Researcher: This site on the ATP synthase epsilon chain from Planctomycetota is mostly beta strand, with greasy side chains lying among polar ones. How can a nanobody cover the former without stranding the latter away from water?

The target sequence is: MAQSKGIELVVVTPERQVLSQTVHSVVIPAHDGELGVLPGRASLMCELGIGQLRYSDAAGEHRLFIDGGFAQVHQNSVAVLTTRALSSGEITDDLIRGEESAESGAAARPAAQRQLAHRRVSVMRALRPTRR

The starting nanobody is: QVQLVESGGGLVQAGGSLRLSCAASRRIYGIITMAWFRQAPGKEREFVAKILWYIGSTTYGDSVKGRFTISRDNAEYLVYLQMDSLKPEDTAVYYCAAEDFFSRRSSPDDFDYWGQGTQVTVSS

The predicted pose of the binder on its target:
Amino acid sequence: MAQSKGIELVVVTPERQVLSQTVHSVVIPAHDGELGVLPGRASLMCELGIGQLRYSDAAGEHRLFIDGGFAQVHQNSVAVLTTRALSSGEITDDLIRGEESAESGAAARPAAQRQLAHRRVSVMRALRPTRR
Amino acid sequence: QVQLVESGGGLVQAGGSLRLSCAASRRIYGIITMAWFRQAPGKEREFVAKILWYIGSTTYGDSVKGRFTISRDNAEYLVYLQMDSLKPEDTAVYYCAAEDFFSRRSSPDDFDYWGQGTQVTVSS
């Protein structure tokens, strides 16, 4: 194996490539818990939950909201495919209020849909930039 | 709509080589698998090779293992099938196929896009 300079991280949605960057570390939100990517591992494919993708580079740690999806992991490469990926700055009060309205209105919906809406609000609040 | 277009088919003598190419008509960010299948007249469609798009892991059908090589070019959104040591039994129409994660299918082995096929004929 050629010398490793980091992990190649790609994040895509149906509409665009959100991120393509060499990073020092990646933690992906697998559907059953967080998964740290280790260099040189065998191929792994897993379903993603609603959670945060965390990665680090020379500027520090960064986080993206991930709205479920799929990951392919191989050695020093990680591809994340998700319907929605949002940075902290893209998570606005209006967006959270929209998700909260969906959560409240979900009382007439299947319990699984209510759980997903609740999870989205929870993760978005954890990622929201604060003024204080 | 998305179209896959195969090229590189033709007539070749037994023992020869041929390289097939497959291109998508537009960029599809959700592609997780690209594959080659083949079908000879009167026979069922046969799996030939597949590649996991983002990570590059490959799998081959038993009848072609060791003779055929699948590869891809991520930047150009191309997939290739290098066919060496060709035999008359390899004569078939070869199809390119792709699995798109975002198509929301319930069967993960179903392919969402198929090409029109390219004829490969191997003479004795």
């Amino acid at each position: 194996m050629a010398q490793s300079k980091g992990i190649e991280l790609v994040v895509v949605t149906p509409e665009r490539q959100v991120l393509s960057q060499t990073v020092h570390s990646v933690v992906i939100p697998a559907h059953d818990g967080e998964l740290g990517v280790l260099p040189g591992r065998a191929s792994l494919m897993c379903e993603l939950g609603i959670g945060q993708l965390r990665y680090s580079d020379a500027a520090g740690e960064h986080r993206l909201f991930i709205d479920g999806g799929f990951a392919q992991v191989h050695q020093n490469s990680v591809a994340v495919l998700t319907t929605r990926a949002l940075s902290s700055g893209e998570i606005t009060d209006d967006l959270i209020r929209g998700e909260e309205s969906a959560e409240s209105g979900a009382a007439a919906r299947p319990a699984a849909q209510r759980q997903l809406a609740h999870r989205r609000v929870s993760v978005m609040r954890a990622l929201r930039p604060t003024r204080r | 709509q998305v179209q896959l277009v195969e090229s590189g088919g033709g007539l070749v003598q037994a023992g020869g080589s041929l390289r097939l190419s497959c291109a998508a008509s537009r960029r599809i960010y959700g592609i997780i698998t690209m594959a080659w299948f083949r079908q000879a007249p009167g026979k069922e469609r046969e799996f030939v090779a597949k590649i996991l798009w983002y990570i590059g892991s490959t799998t081959y059908g038993d009848s072609v293992k060791g003779r055929f090589t699948i590869s891809r070019d991520n930047a150009e959104y191309l997939v290739y099938l290098q066919m060496d040591s060709l035999k008359p039994e390899d004569t078939a129409v070869y199809y390119c196929a792709a699995e798109d994660f975002f198509s929301r299918r319930s069967s993960p082995d179903d392919f969402d896009y198929w090409g029109q096929g390219t004829q490969v004929t191997v003479s004795s």

Modeller: Every structure and binding outcome here is computed rather than measured. Numbering runs sequentially along each chain, with no antibody scheme. Nanobody positions 29 to 32 lie in CDR1, 52 to 57 in CDR2, and 101 to 106 in CDR3. Each variant is compared with the parent sequence, the best design so far.

Researcher: Take I to V at position 55 with S to P at position 106. I55 rests against the target's Q72 and H74, while S106 makes no lasting contact. Is this variant a downgrade?

Modeller: No, a predicted upgrade, and both mutations carry forward. V55 keeps those neighbours and adds the target's S77 and V78, while P106 stays off the interface. Valine may settle closer to the strands and proline may stiffen CDR3, but their effects aren't separated.

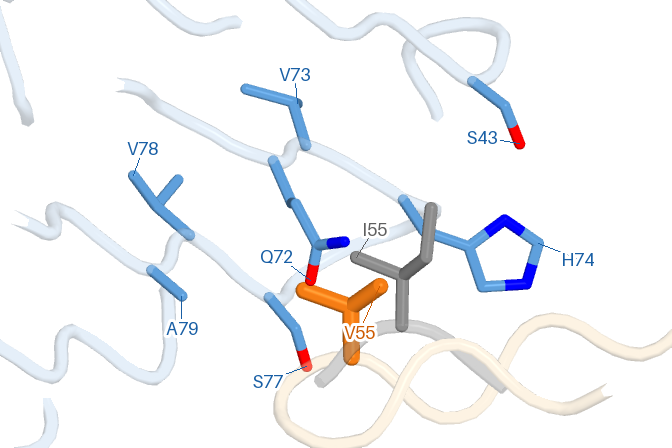
I to V at position 55 near target Q72, H74, S77 and V78, with the old side chain gray, the new orange and the target's residues blue. Here and below, any dashes link polar atoms that lie close in one sampled model; the description keeps to bonds found in a majority of the models.

Researcher: Consider Y to P at position 54 with F to L at position 102. Y54 covers the target's V10, V12, A79 and L81; F102 covers its T13, P14, L81, T82 and T83. How does this variant bind?

Modeller: Far more weakly than the parent sequence, by prediction. No reliable bound arrangement emerges. Removing both aromatic rings probably uncovers much nonpolar surface, and proline may also distort CDR2.

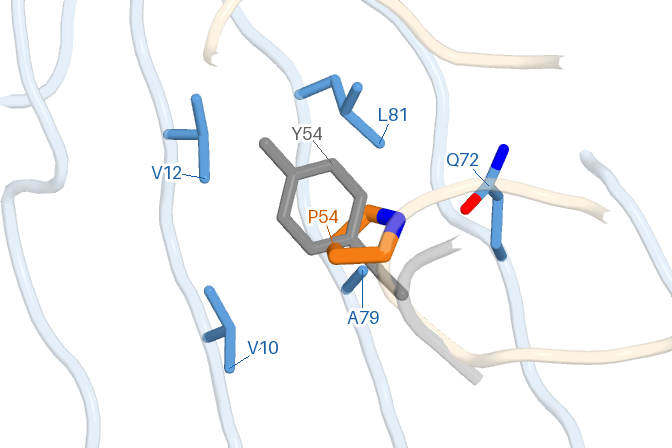
Y to P at position 54, with target V10, V12, A79 and L81.

Researcher: What is the impact of Y to F at position 54, again with F to L at position 102, replacing those same side chains?

Modeller: Strongly negative, most likely, and again the prediction cannot place the nanobody with confidence. Position 54 loses only a hydroxyl this time, so suspicion falls on the shared mutation at 102, though it isn't isolated.

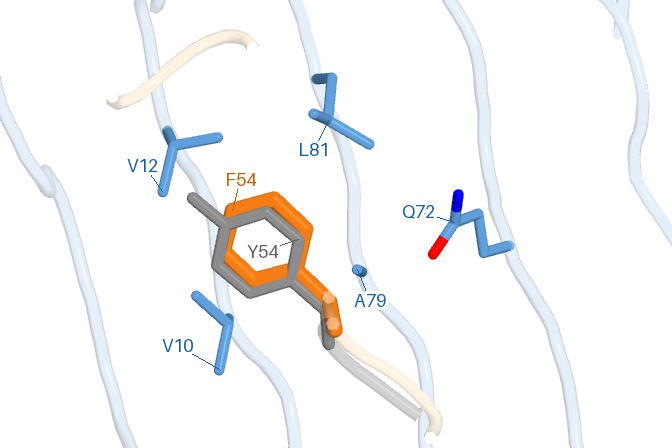
Y to F at position 54, with target V10, V12, A79 and L81.

Researcher: Take Y to I at position 29, I to L at position 32 and F to I at position 101. On the target, Y29 touches V12, E15, R16 and Q17; I32 touches F70, L81 and Q72, hydrogen bonding to the last through its backbone; F101 touches G69, F70 and L81. Is the combination deleterious?

Modeller: Yes, deleterious to predicted binding. I29 gains P14 but loses E15 and Q17. L32 keeps F70 and the hydrogen bond but leaves L81, and I101 retains the old partners. Thinner coverage by CDR1 could explain the loss.

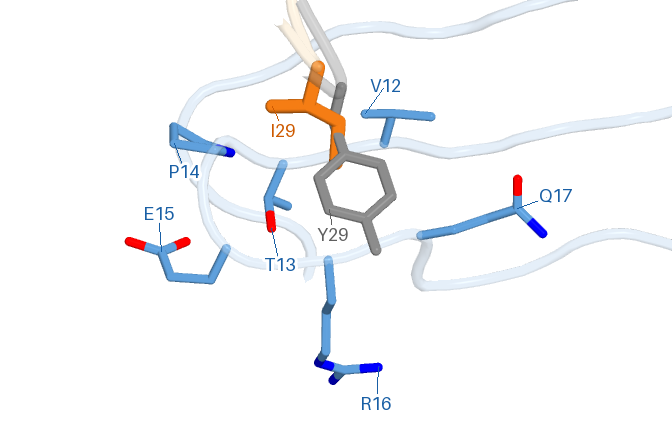
Y to I at position 29, with the target stretch from V12 to Q17.

Researcher: Does Y to K at position 29 alone, replacing the ring beside target V12 and E15 to Q17, leave binding intact?

Modeller: No, it impairs predicted binding. K29 touches only the target's P14, forming no salt bridge with E15, and the nanobody's I32 loses target L81. A flexible, charged chain seems a poor substitute for a broad ring across this turn.

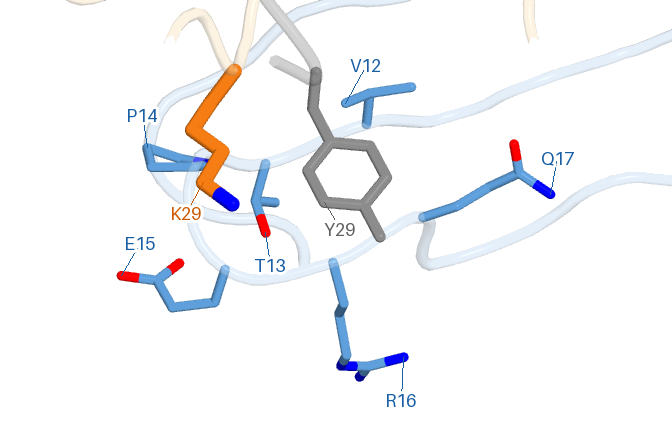
Y to K at position 29, with target V12, P14, E15, R16 and Q17.

Researcher: Is F to Y at position 102 a downgrade? The phenylalanine lies against target T13, P14 and L81 to T83.

Modeller: No, essentially a lateral move in the predictions, so the parent sequence stays. Y102 loses T83 but hydrogen bonds to the target backbone at V12 and T82. Those bonds may only repay the cost of taking the hydroxyl out of water.

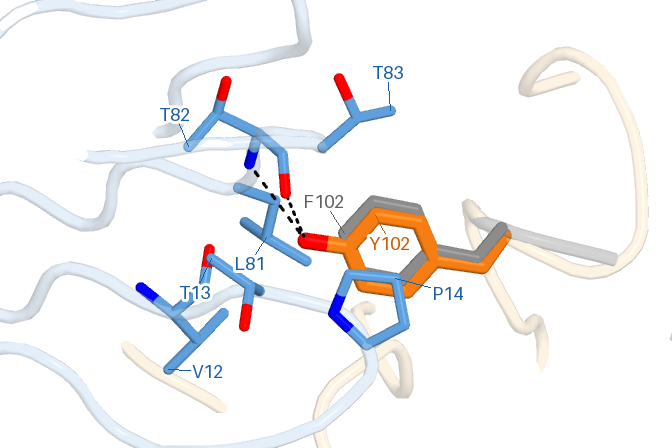
F to Y at position 102, with target V12, T13, P14, L81 and T82.

Researcher: In the parent sequence, L52 touches only the target's Q72. How does the variant with L to F at position 52 bind?

Modeller: About as the parent sequence is predicted to, so it isn't adopted. F52 adds target M45, but Y29 loses target V12, and I32 loses target F70 and its hydrogen bond to Q72. The gain and losses may cancel.

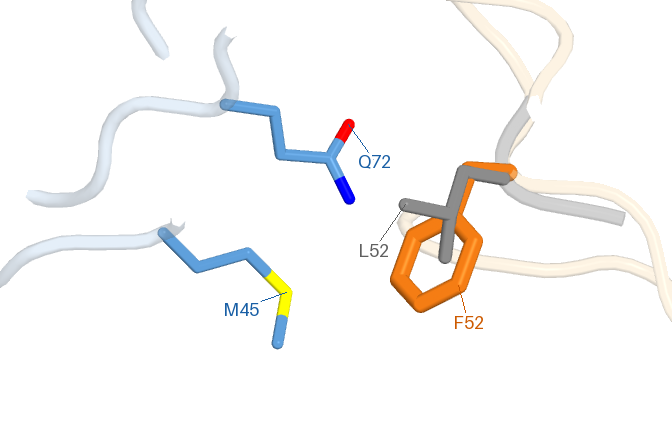
L to F at position 52, with target M45 and Q72.

Researcher: What is the impact of G to L at position 30 with F to I at position 102? G30 only grazes the target's L81, while F102 spans its T13, P14 and L81 to T83.

Modeller: Very negative, the predictions suggest. L30 reaches P14, but I102 has no stable contact, and the nanobody's F101 takes over T82 and T83. Branched isoleucine may be unable to lie where the flat ring does, although L30 could also interfere.

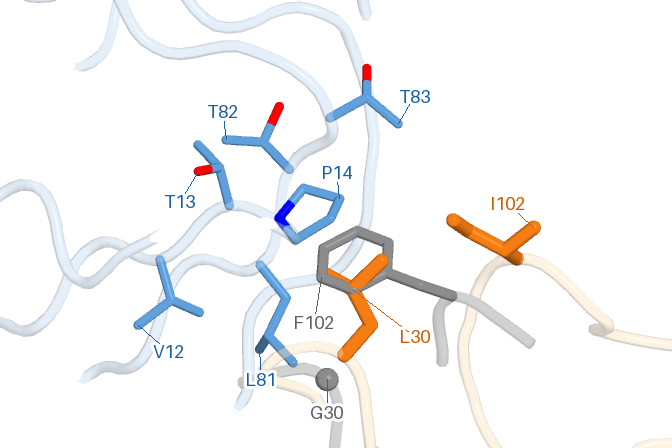
F to I at position 102 and G to L at position 30, with target T13, P14 and L81 to T83.

Researcher: Is L to W at position 52, the residue resting on target Q72, deleterious?

Modeller: No, it is predicted to be advantageous, and W52 joins the parent sequence. It keeps Q72 and extends over the target's S43, L44 and M45. The indole apparently spans a patch that leucine and phenylalanine cover only partly.

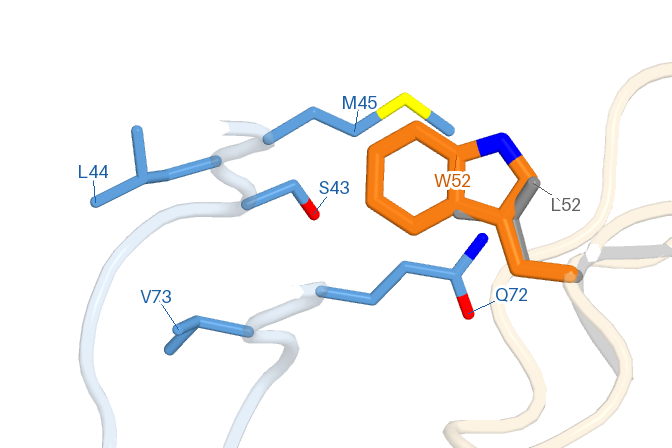
L to W at position 52, with target S43, L44, M45 and Q72.

Researcher: Consider S to L at position 57, F to V at position 101 and S to L at position 103. S57 touches target H74, F101 touches target G69, F70 and L81, and S103 has no regular partner. Does this leave binding intact?

Modeller: Yes, and predicted binding improves, so all three carry forward. L57 stays on H74, V101 keeps F70 and L81, and L103 remains off the interface. I32 also gains contact with target Q72. Leucine may cover the histidine better, and valine may ease crowding, but none earns individual credit.

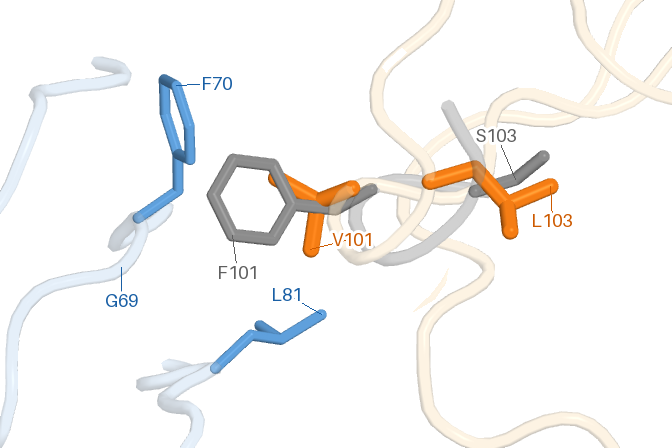
F to V at position 101 and S to L at position 103, with target G69, F70 and L81.

Researcher: V55 sits against the target's Q72, H74, S77 and V78. Is going back, V to I at position 55, a downgrade?

Modeller: Yes, a large predicted downgrade. I55 loses V78, W52 loses target L44, and I32 loses its hydrogen bond to Q72. The space seems tight enough that one extra carbon displaces neighbouring parts of the interface.

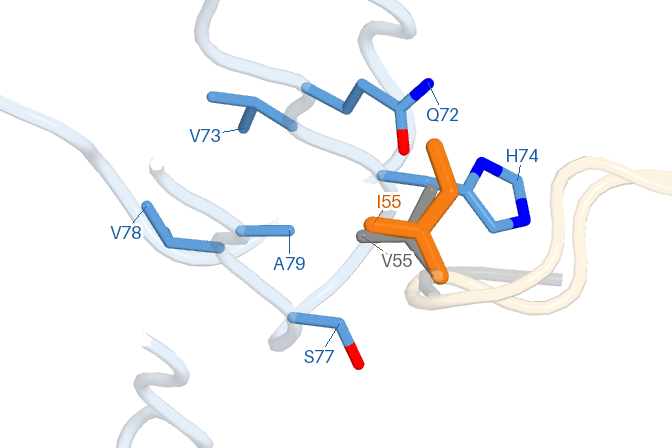
V to I at position 55, with target Q72, H74, S77 and V78.

Researcher: Take G to S at position 30, W to E at position 52 and L to T at position 57. On the target, G30 brushes L81, W52 covers L44, M45 and Q72, and L57 meets H74. How does this variant bind?

Modeller: More weakly than the parent sequence, according to the predictions. E52 hydrogen bonds to Q72 but abandons L44 and M45, T57 scarcely reaches H74, and S30 touches P14. Y29 gains a backbone hydrogen bond with P14, while I32 loses its own with Q72. The new polar contacts probably cannot replace the lost nonpolar coverage.

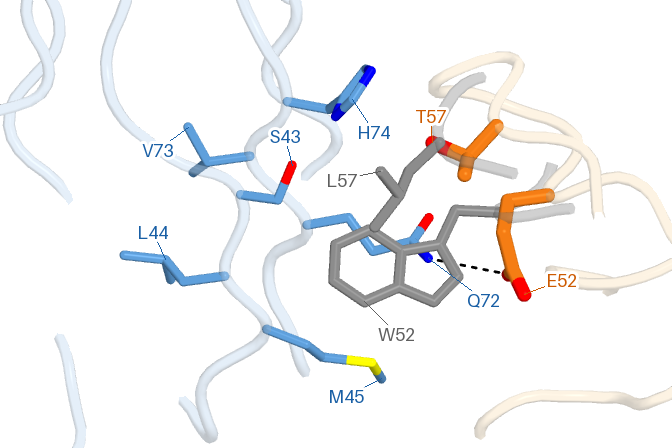
W to E at position 52 and L to T at position 57, with target L44, M45, Q72 and H74.

Researcher: What is the impact of G to A at position 30 with V to W at position 101? G30 skims the target's L81, and V101 touches its F70 and L81.

Modeller: Negative, most likely, going by the predictions. A30 only brushes P14 and L81. W101 spreads onto G69, T82 and T83, while the nanobody's F102 loses T13, L81 and T82. The indole may be competing with its neighbour for the same surface.

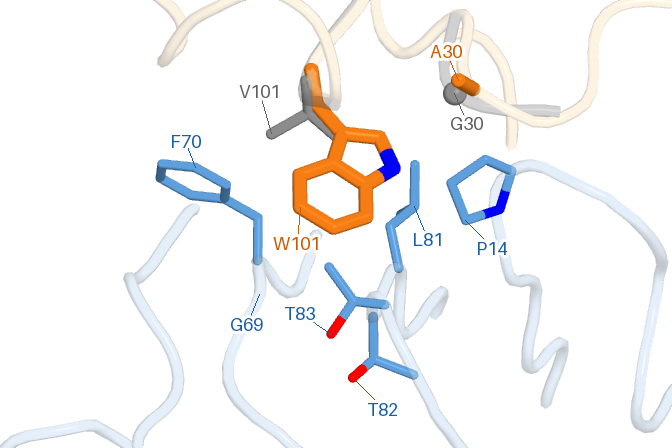
V to W at position 101 and G to A at position 30, with target P14, F70 and L81 to T83.

Researcher: Consider G to N at position 30, L to F at position 57 and V to M at position 101. The old residues respectively graze target L81, touch H74, and touch F70 and L81. Is this deleterious?

Modeller: Yes, severely so in the predictions. N30 reaches P14, F57 adds S43, and M101 keeps valine's partners. Elsewhere, Y54 loses target V10 and F102 loses target T13. Added bulk may shift the loops, but the contacts don't explain so large a drop.

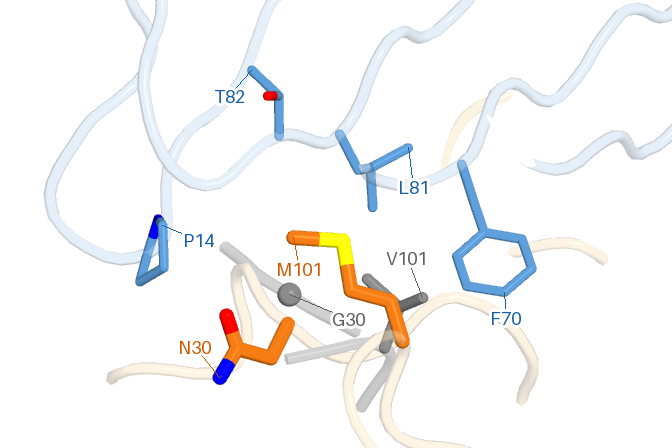
V to M at position 101 and G to N at position 30, with target P14, F70, L81 and T82.

Researcher: Does F to S at position 102, replacing the ring on target T13, P14 and L81 to T83, leave binding intact?

Modeller: No, it greatly impairs predicted binding. S102 retains only P14, and Y29 loses target V12. This lone mutation supports the inference that the ring is an anchor, consistent with tyrosine being tolerated and the leucine and isoleucine variants faring badly.

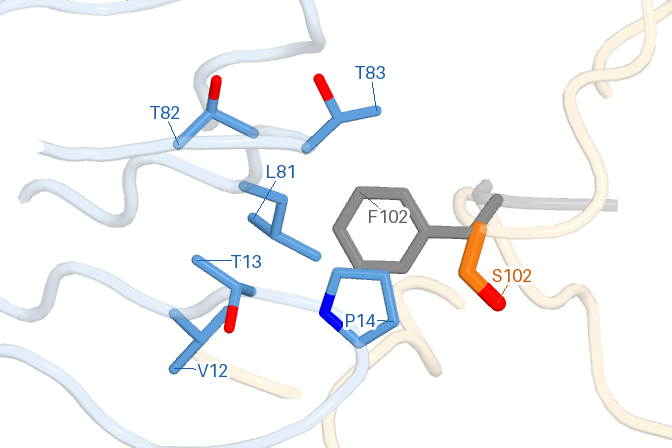
F to S at position 102, with target T13, P14 and L81 to T83.

Researcher: Is Y to M at position 29 with Y to F at position 54 a downgrade? Y29 covers target V12 and P14 to Q17, and Y54 covers target V10, V12, A79 and L81.

Modeller: Yes, a predicted downgrade. M29 loses E15 and Q17, as isoleucine does, and F54 loses V10. Tyrosine's reach may matter at either position. F54 still allows a bound arrangement here, which further implicates L102 in the earlier pairing, although the parent sequence differs.

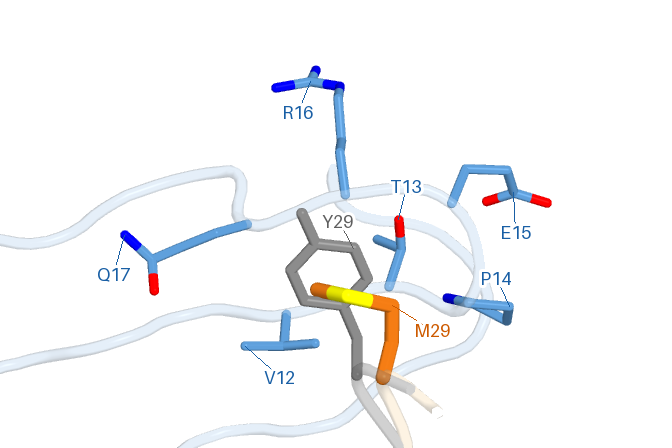
Y to M at position 29, with target V12, P14, E15, R16 and Q17.

Researcher: I32 touches the target's M45, Q72 and L81, with a backbone hydrogen bond to Q72. How does the variant with I to L at position 32 bind?

Modeller: Much as the parent sequence does, by prediction, so isoleucine stays. L32 loses M45 but keeps the rest. A backbone bond needs no particular side chain, which may explain the tolerance.

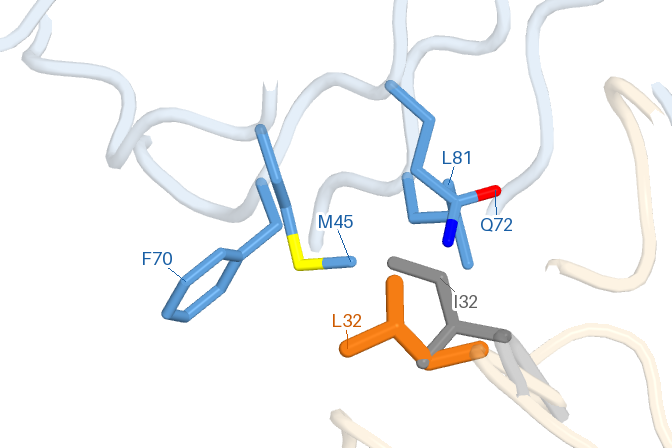
I to L at position 32, with target M45, F70, Q72 and L81.

Researcher: That is the last variant. Which design is best overall?

Modeller: The one carrying W52, V55, L57, V101, L103 and P106. It is predicted to bind far better than the starting nanobody, with a confidently modelled interface.

Its sequence is: QVQLVESGGGLVQAGGSLRLSCAASRRIYGIITMAWFRQAPGKEREFVAKIWWYVGLTTYGDSVKGRFTISRDNAEYLVYLQMDSLKPEDTAVYYCAAEDVFLRRPSPDDFDYWGQGTQVTVSS

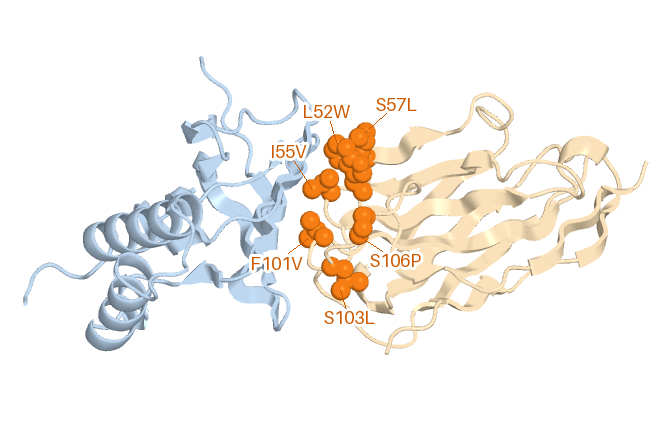
The final complex, with the target pale blue, the nanobody pale orange and side chains that differ from the start as orange spheres.

Researcher: What does this target want from a binder?

Modeller: The predictions favor broad aromatic side chains with compact aliphatic ones between them. The clearest cases are phenylalanine or tyrosine at 102, against target T13, P14, L81 and T82; tyrosine at 29, across the turn from V12 to Q17; and tryptophan at 52, over L44, M45 and Q72. Position 55 favors valine beside target H74 and V78, while 32 accepts isoleucine or leucine, its backbone bonded to target Q72.

Y54, L57, V101 and G30 are also favored, less certainly, because they change only alongside other mutations. The predictions argue against removing the rings at 29 and 102, enlarging 55, crowding 30 or 101, and trading nonpolar coverage for a hydrogen bond.